The target is a DUF3102 domain-containing protein from *Rhizobium fredii*.

Target sequence: DKLRKRVGEANTLERRIELGRRLIKIKADLPHGHFGPWVRDTSGWSPATVHNYMRLAKEADLQERAAA

Starting nanobody (VHH), numbered sequentially along the chain: QVQLVESGGGLVQAGGSLRLSCAASGRTSDIVIMGWFRQAPGKEREIVGAINILFGRTYYADSVRGRVTISRDYAQNTVYLQMNSLKPEDTAVYYCAATLRPILLTSLQTATDLYWGQGTQVTVSS

This is the structural model for those sequences.
């Protein structure tokens, strides 16, 4: 149970970071003003949740650059 | 450059269940939506349903609503079509499709430039 719980927490964080990276790329590739409506219509998630995932990805990228 | 391979088709008795799989390879990290279509002999290809890979939200055509479920295995780039209470009318070649464009789920049916699998035959006997 402890091992499974720890693996689950790590997988969840890594999945959130990966999703955030995908969202940043999609936003950069969409015409200006199209990202918000698209994510709202296709996800059912709050804007805060979406922005939180993107923030996590940006923080992870900063940590990787600092460690390099 | 996405490749899609369907599996799980076959012969099943009416009232039975079947699960189809679609494994994606290639540029799988760029896929936004995957979906299932079917084409019965002499009929046009029609959407069965779709899933947003990023968020897990699903869409189902009215003709199959309540009898099918689309799910994903995020780690393996695989989506599934679970079909229950199968009828002879469900006999068709089932195709997996994918797009990298961030379109709406309901727009998949009319979208162009989709990636397609080669299809898997489902035959439902009475």
């Amino acid at each position: 149970d402890k091992l499974r719980k720890r693996v689950g927490e790590a997988n969840t964080l890594e999945r959130r970071i990966e999703l955030g990276r995908r969202l940043i790329k999609i936003k950069a590739d969409l015409p200006h003003g199209h990202f918000g409506p698209w994510v709202r219509d296709t996800s059912g998630w709050s804007p805060a949740t979406v922005h939180n995932y993107m923030r996590l990805a940006k923080e992870a990228d900063l940590q990787e650059r600092a460690a390099a | 450059q996405v490749q899609l391979v369907e599996s799980g088709g076959g012969l099943v008795q009416a009232g039975g269940s079947l699960r189809l799989s679609c494994a994606a390879s290639g540029r799988t990290s760029d896929i936004v939506i995957m979906g299932w279509f079917r084409q019965a002999p002499g009929k046009e290809r029609e959407i069965v349903g779709a899933i947003n890979i990023l968020f897990g939200r699903t869409y189902y055509a009215d003709s199959v609503r309540g009898r099918v479920t689309i799910s994903r295995d995020y780690a393996q780039n695989t989506v599934y079509l679970q079909m229950n209470s199968l009828k002879p009318e469900d006999t068709a070649v089932y195709y997996c499709a994918a797009t990298l464009r961030p379109i709406l789920l309901t727009s998949l049916q009319t979208a162009t430039d989709l990636y397609w699998g080669q299809g898997t035959q489902v035959t439902v006997s009475s």

All structures and binding outcomes described here are computed predictions, and none has been measured experimentally.

## Variant 1: L54→Q + R57→G

In the binder's CDR2, L54 rests against target L19 and R22, while R57 hydrogen-bonds to the backbone of target D41 and touches S43. Compared with the starting design, L54→Q + R57→G is predicted to bind worse and is set aside. No reliable binding arrangement emerges, so the cause is uncertain, although the pair removes both a nonpolar contact and a hydrogen-bonding side chain.

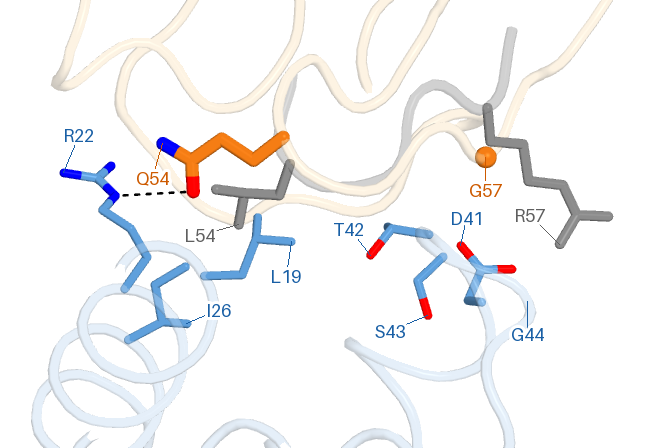
L54→Q + R57→G beside target L19, R22, D41 and S43, with old side chains in gray, new ones in orange and target residues in blue. Here and below, any dashes link polar atoms that lie close in one sampled model; the text counts only contacts that most of the models share.

## Variant 2: V32→D + N52→I + P102→L

All three binder residues lie near target W38. V32 in CDR1 packs against it, N52 in CDR2 grazes it and T42, and P102 in CDR3 makes a backbone hydrogen bond with it while contacting target I26, L30 and W38. The combination impairs predicted binding and is dropped. The binder cannot be placed with confidence; a charge beside this nonpolar patch may be costly, but the substitutions cannot be separated.

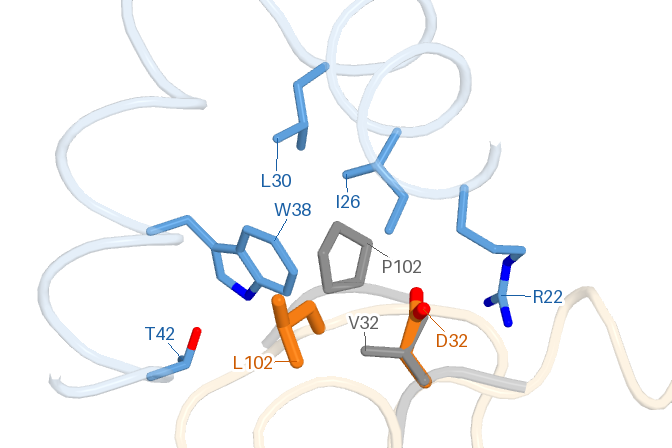
P102→L and V32→D, superimposed on the earlier design's pose, near target I26, L30 and W38.

## Variant 3: T106→S

Binder T106, in CDR3, has no persistent contact with the target. According to the structural model, T106→S leaves binding essentially unaffected, and the starting design is retained. Serine finds no steady partner either. A hydrogen bond from binder framework residue Y74 to target E18 disappears, which suggests that it contributes little.

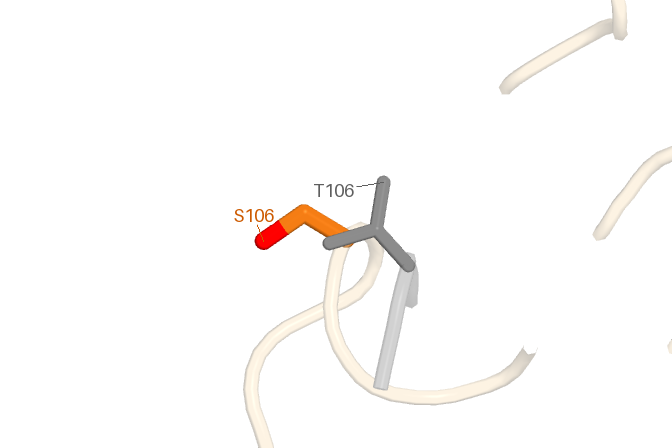
T106→S, with no target residue near enough to be drawn.

## Variant 4: V32→L + R101→T + T106→R

Binder V32 touches target W38, whereas R101 and T106 in CDR3 make no lasting contact. Predicted affinity is roughly maintained, and the substitutions are not adopted. The leucine packs against target I26 instead, and binder Y74 again loses its bond to target E18. One nonpolar contact appears able to stand in for another.

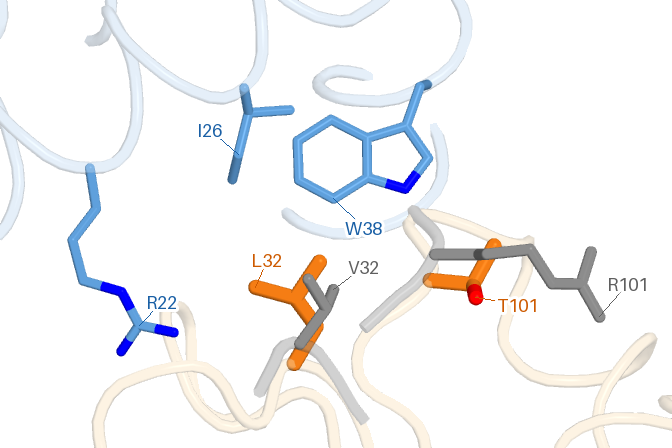
V32→L and R101→T with target R22, I26 and W38.

## Variant 5: S29→R + F55→Y + I103→Y

Binder S29 in CDR1 makes a backbone hydrogen bond with target R22. F55 in CDR2 sits among target L23, W38, V39, S43 and W45, and I103 in CDR3 only brushes target W38 and T42. Against the best design so far, the variant is expected to bind worse and is discarded. Its position on the target is unresolved. Every new side chain is larger, so crowding is one possible cause.

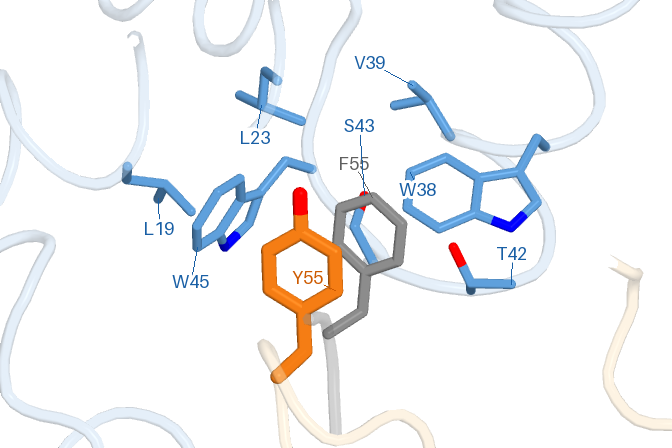
F55→Y among target L23, W38, V39, S43 and W45.

## Variant 6: D30→Y + F55→N + I103→R

Binder D30 in CDR1 forms a salt bridge with target K25, while F55 lies against target W38 and W45 and I103 skims W38. Together, the substitutions weaken modelled binding and are not kept. There is no dependable pose to interpret, though losing the salt bridge and the aromatic packing at once may contribute.

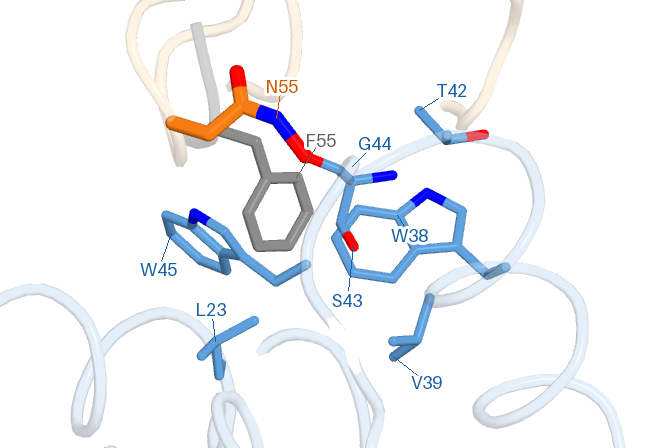
F55→N near target L23, W38, S43 and W45.

## Variant 7: V32→I + I103→N + L104→F

Binder V32 contacts target W38, I103 hardly reaches W38 and T42, and its CDR3 neighbor L104 lies against target D41. Predicted affinity improves, and this becomes the best design so far.

I32 now spans target I26 and W38, N103 makes a backbone hydrogen bond with W38, and F104 covers target P37, W38 and D41. Binder L105 gains packing against target T42, and T106 a hydrogen bond to target D41, although Y74 releases target E18. A closer fit of CDR3 along this helix probably helps, but no single substitution can be credited.

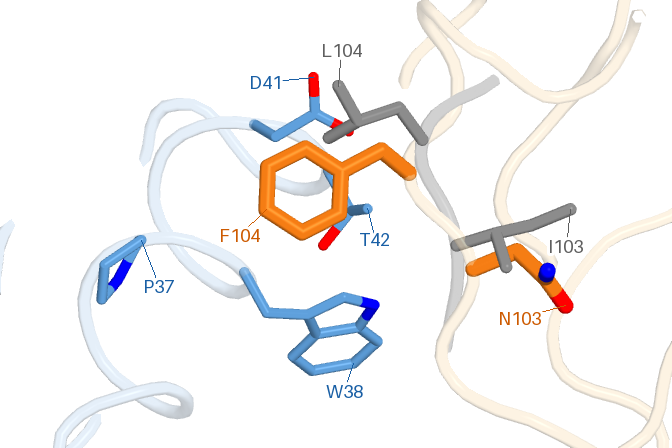
L104→F and I103→N beside target P37, W38, D41 and T42.

## Variant 8: I31→Y + F55→R

Binder I31 in CDR1 has a backbone hydrogen bond with target R22, and F55 now contacts target L19, L23, W38, T42, S43 and W45. Relative to variant 7, the pair is predicted to bind far worse and is rejected. No trustworthy pose results. A long, charged arginine may suit this largely nonpolar site poorly, although the tyrosine could also be responsible.

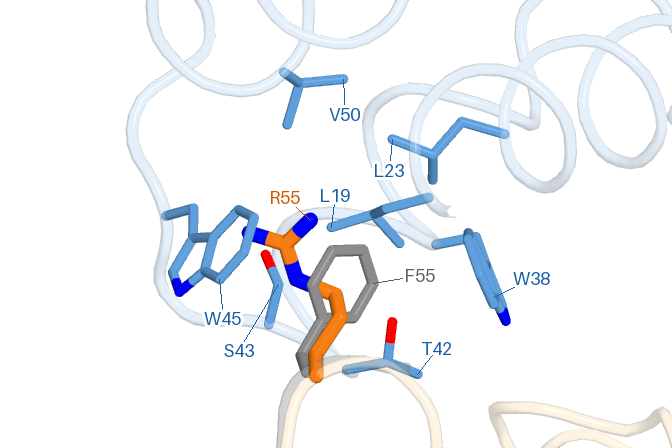
F55→R, superimposed on the earlier design's pose, among target L19, L23, W38 and W45.

## Variant 9: I32→V + F55→W + L105→V

Binder I32 bridges target I26 and W38, and F55 occupies the site beside target W45. In CDR3, L105 touches target T42 and makes a backbone hydrogen bond with D41. This combination sharply impairs predicted binding, so variant 7 stands. The binder's placement is uncertain; tryptophan may be too bulky, and the shorter valines may give up useful packing.

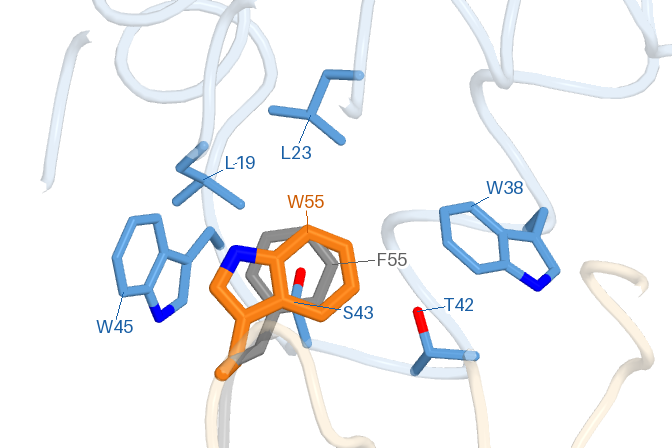
F55→W among target L19, L23, W38 and W45.

## Variant 10: R57→K + T106→S

Binder R57 now hydrogen-bonds to the backbone of target R40 and lies along T42 and S43, while binder T106 bonds to target D41. According to the structural model, R57→K + T106→S increases binding, and both substitutions are carried forward.

K57 keeps the packing but bonds to the backbone of target D41, S106 preserves its bond to D41, and binder F55 loses contact with target T42. Lysine may fit the end of this helix better. However, T106→S was tested alone only before that position engaged the target, so its share remains unknown.

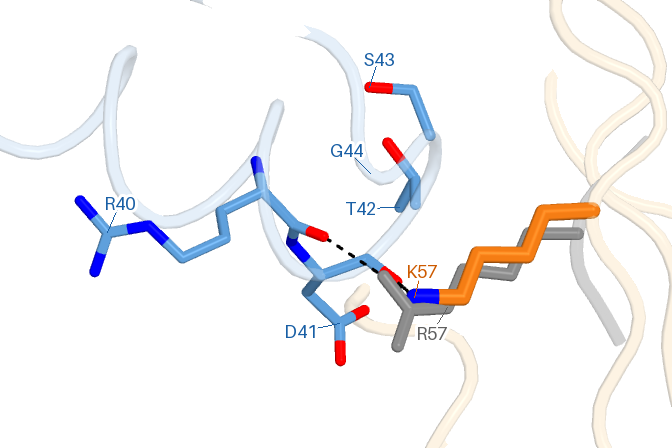
R57→K beside target R40, D41, T42 and S43.

## Variant 11: S29→D

Binder S29 engages target R22 through a backbone hydrogen bond. With S29→D, computed affinity is about the same, and variant 10 remains the best design so far. The bond persists and no salt bridge appears, consistent with a contact that depends little on the side chain.

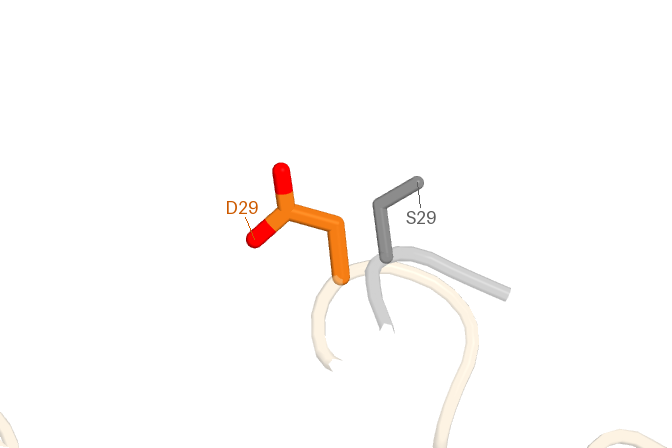
S29→D, with no target residue close enough to appear.

## Variant 12: S29→Q + L54→D + F55→V

Binder S29 bonds to target R22, L54 rests on target L19 and R22, and F55 contacts target L19, L23, W38, S43 and W45. Compared with variant 10, this variant is predicted to bind worse and is set aside.

The pose shifts, although Q29 retains the backbone bond. D54 keeps its packing and adds salt bridges with target R6 and R22 and a backbone hydrogen bond with R15, while V55 reaches only target S43 and W45. Binder N52 trades packing on target T42 for a bond to its backbone, and P102 gains target D29. The new charge pairs may not repay the cost of removing water from aspartate, but no substitution is isolated.

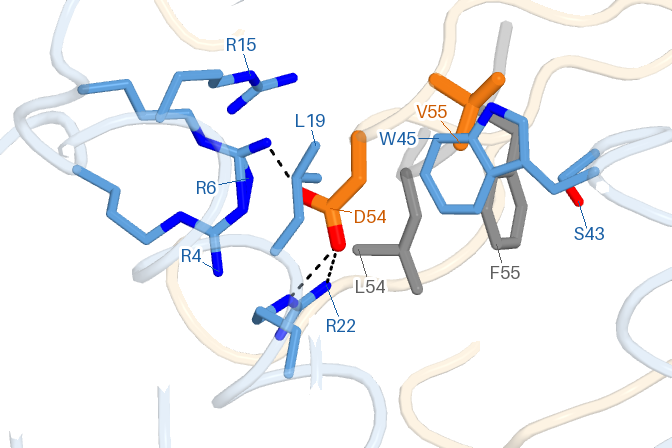
F55→V and L54→D with target R6, R15, R22, S43 and W45.

## Variant 13: P102→F

Binder P102 packs against target I26, L30 and W38 and has a backbone hydrogen bond with W38. This single substitution greatly weakens predicted binding, and proline is retained. Phenylalanine keeps the same partners, while binder I32 loses target I26 and F55 regains target T42. These modest changes do not explain so large an effect. Proline's compact, rigid ring may hold CDR3 in a suitable shape.

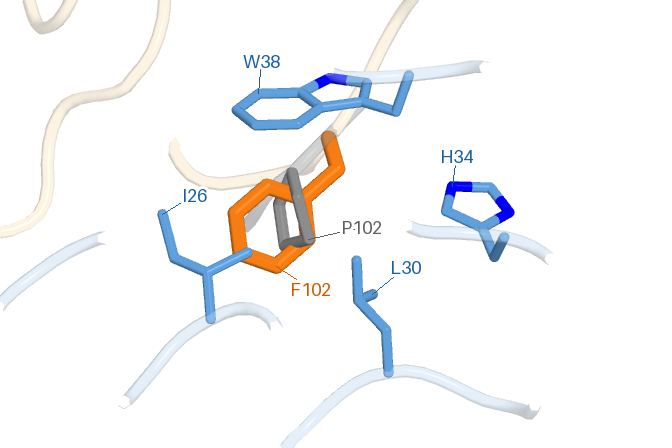
P102→F beside target I26, L30, H34 and W38.

## Variant 14: F55→Y + N103→T

Binder F55 lies among target L19, L23, W38, S43 and W45, and N103 makes a backbone hydrogen bond with target W38. In the model, the pair decreases binding greatly and is not adopted.

T103 preserves the bond, but Y55 retains only target S43 and W45. Binder N52 gains a bond to the backbone of target T42, K57 touches target D41, and framework R72 approaches the like-charged target R15. The ring's added hydroxyl may be hard to accommodate, though an effect of threonine cannot be excluded.

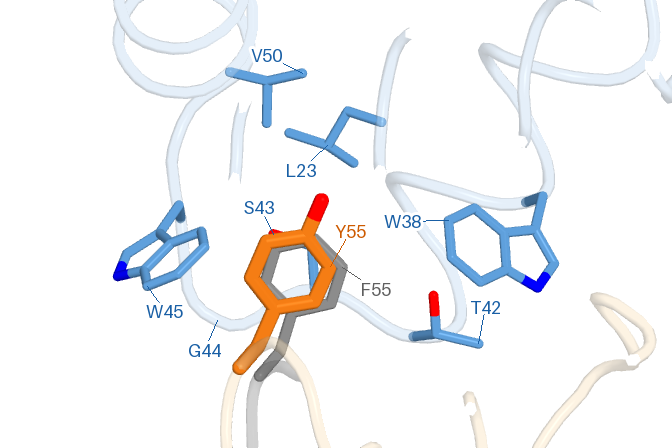
F55→Y near target L23, W38, S43 and W45.

## Variant 15: L54→W + F55→L + F104→Y

Binder L54 contacts target L19 and R22, F55 fills the adjoining site, and F104 covers target P37, W38 and D41. Predicted affinity worsens, leaving variant 10 in place. W54 and Y104 keep their predecessors' partners, and L55 loses only target L19, so the contacts offer little explanation.

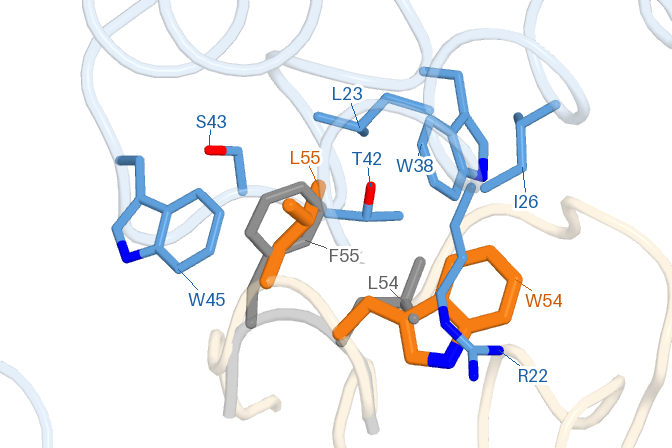
F55→L and L54→W with target R22, L23, W38 and W45.

## Variant 16: F55→S

The ring of binder F55 touches target L19, L23, W38, S43 and W45. Against the best design so far, F55→S is predicted to bind far better, and it is kept.

Serine hydrogen-bonds to the backbone of target S43 and sits against G44 and W45. Binder N52 exchanges its packing on target T42 for bonds to the backbone of T42 and S43, and binder I33 now contacts T42. Meanwhile, I32 leaves target W38 and K57 leaves target S43. A small hydroxyl-bearing side chain probably lets CDR2 settle against the target loop, outweighing the lost aromatic packing.

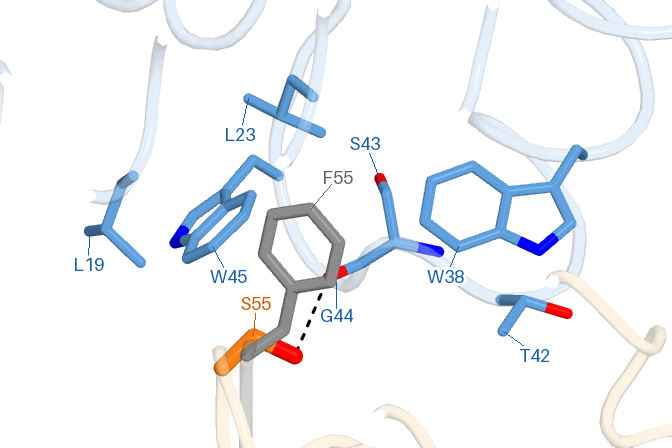
F55→S with target L23, W38, S43, G44 and W45.

## What the predictions favor

Variant 16 is the best design overall, carrying V32→I + F55→S + R57→K + I103→N + L104→F + T106→S. It is predicted to bind far better than the starting design, through a confidently modelled interface.

Final sequence: QVQLVESGGGLVQAGGSLRLSCAASGRTSDIIIMGWFRQAPGKEREIVGAINILSGKTYYADSVRGRVTISRDYAQNTVYLQMNSLKPEDTAVYYCAATLRPNFLSSLQTATDLYWGQGTQVTVSS

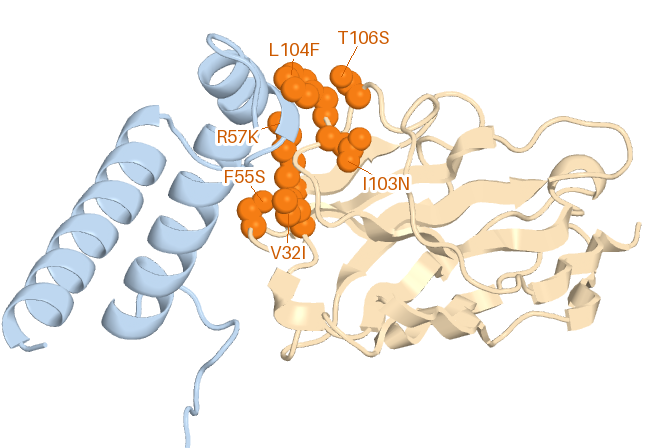
The final complex, with the target in pale blue, the binder in pale orange and side chains that differ from the start as orange spheres.

The predictions favor compact nonpolar residues against the target patch of I26, L30 and W38. Binder P102 covers this patch, and I32 adds contact with I26. Along target P37 to T42, the favored CDR3 combines an aromatic F104 with backbone hydrogen bonds from N103, L105 and S106, and a small hydroxyl side chain at 106 for target D41. The gains in this stretch come from grouped substitutions, so individual contributions are uncertain.

In CDR2, the predictions favor hydrogen bonds to the target backbone from R40 to S43, supplied by binder N52, S55 and K57. Serine at 55 is the only improvement traced to a single substitution. Binder L54 provides nonpolar packing against target L19 and R22, and CDR1 positions 29 to 31 hold R22 through backbone bonds, with either serine or aspartate tolerated at 29.

The clearest substitution to avoid is P102→F. Every variant that replaces binder L54, or puts Y, W, R, N, V or L at 55, is also predicted to bind worse, although each carries other changes. Extra salt bridges do not guarantee a predicted gain, and a heavily packed aromatic residue can be outdone by a small one that bonds to the target's backbone.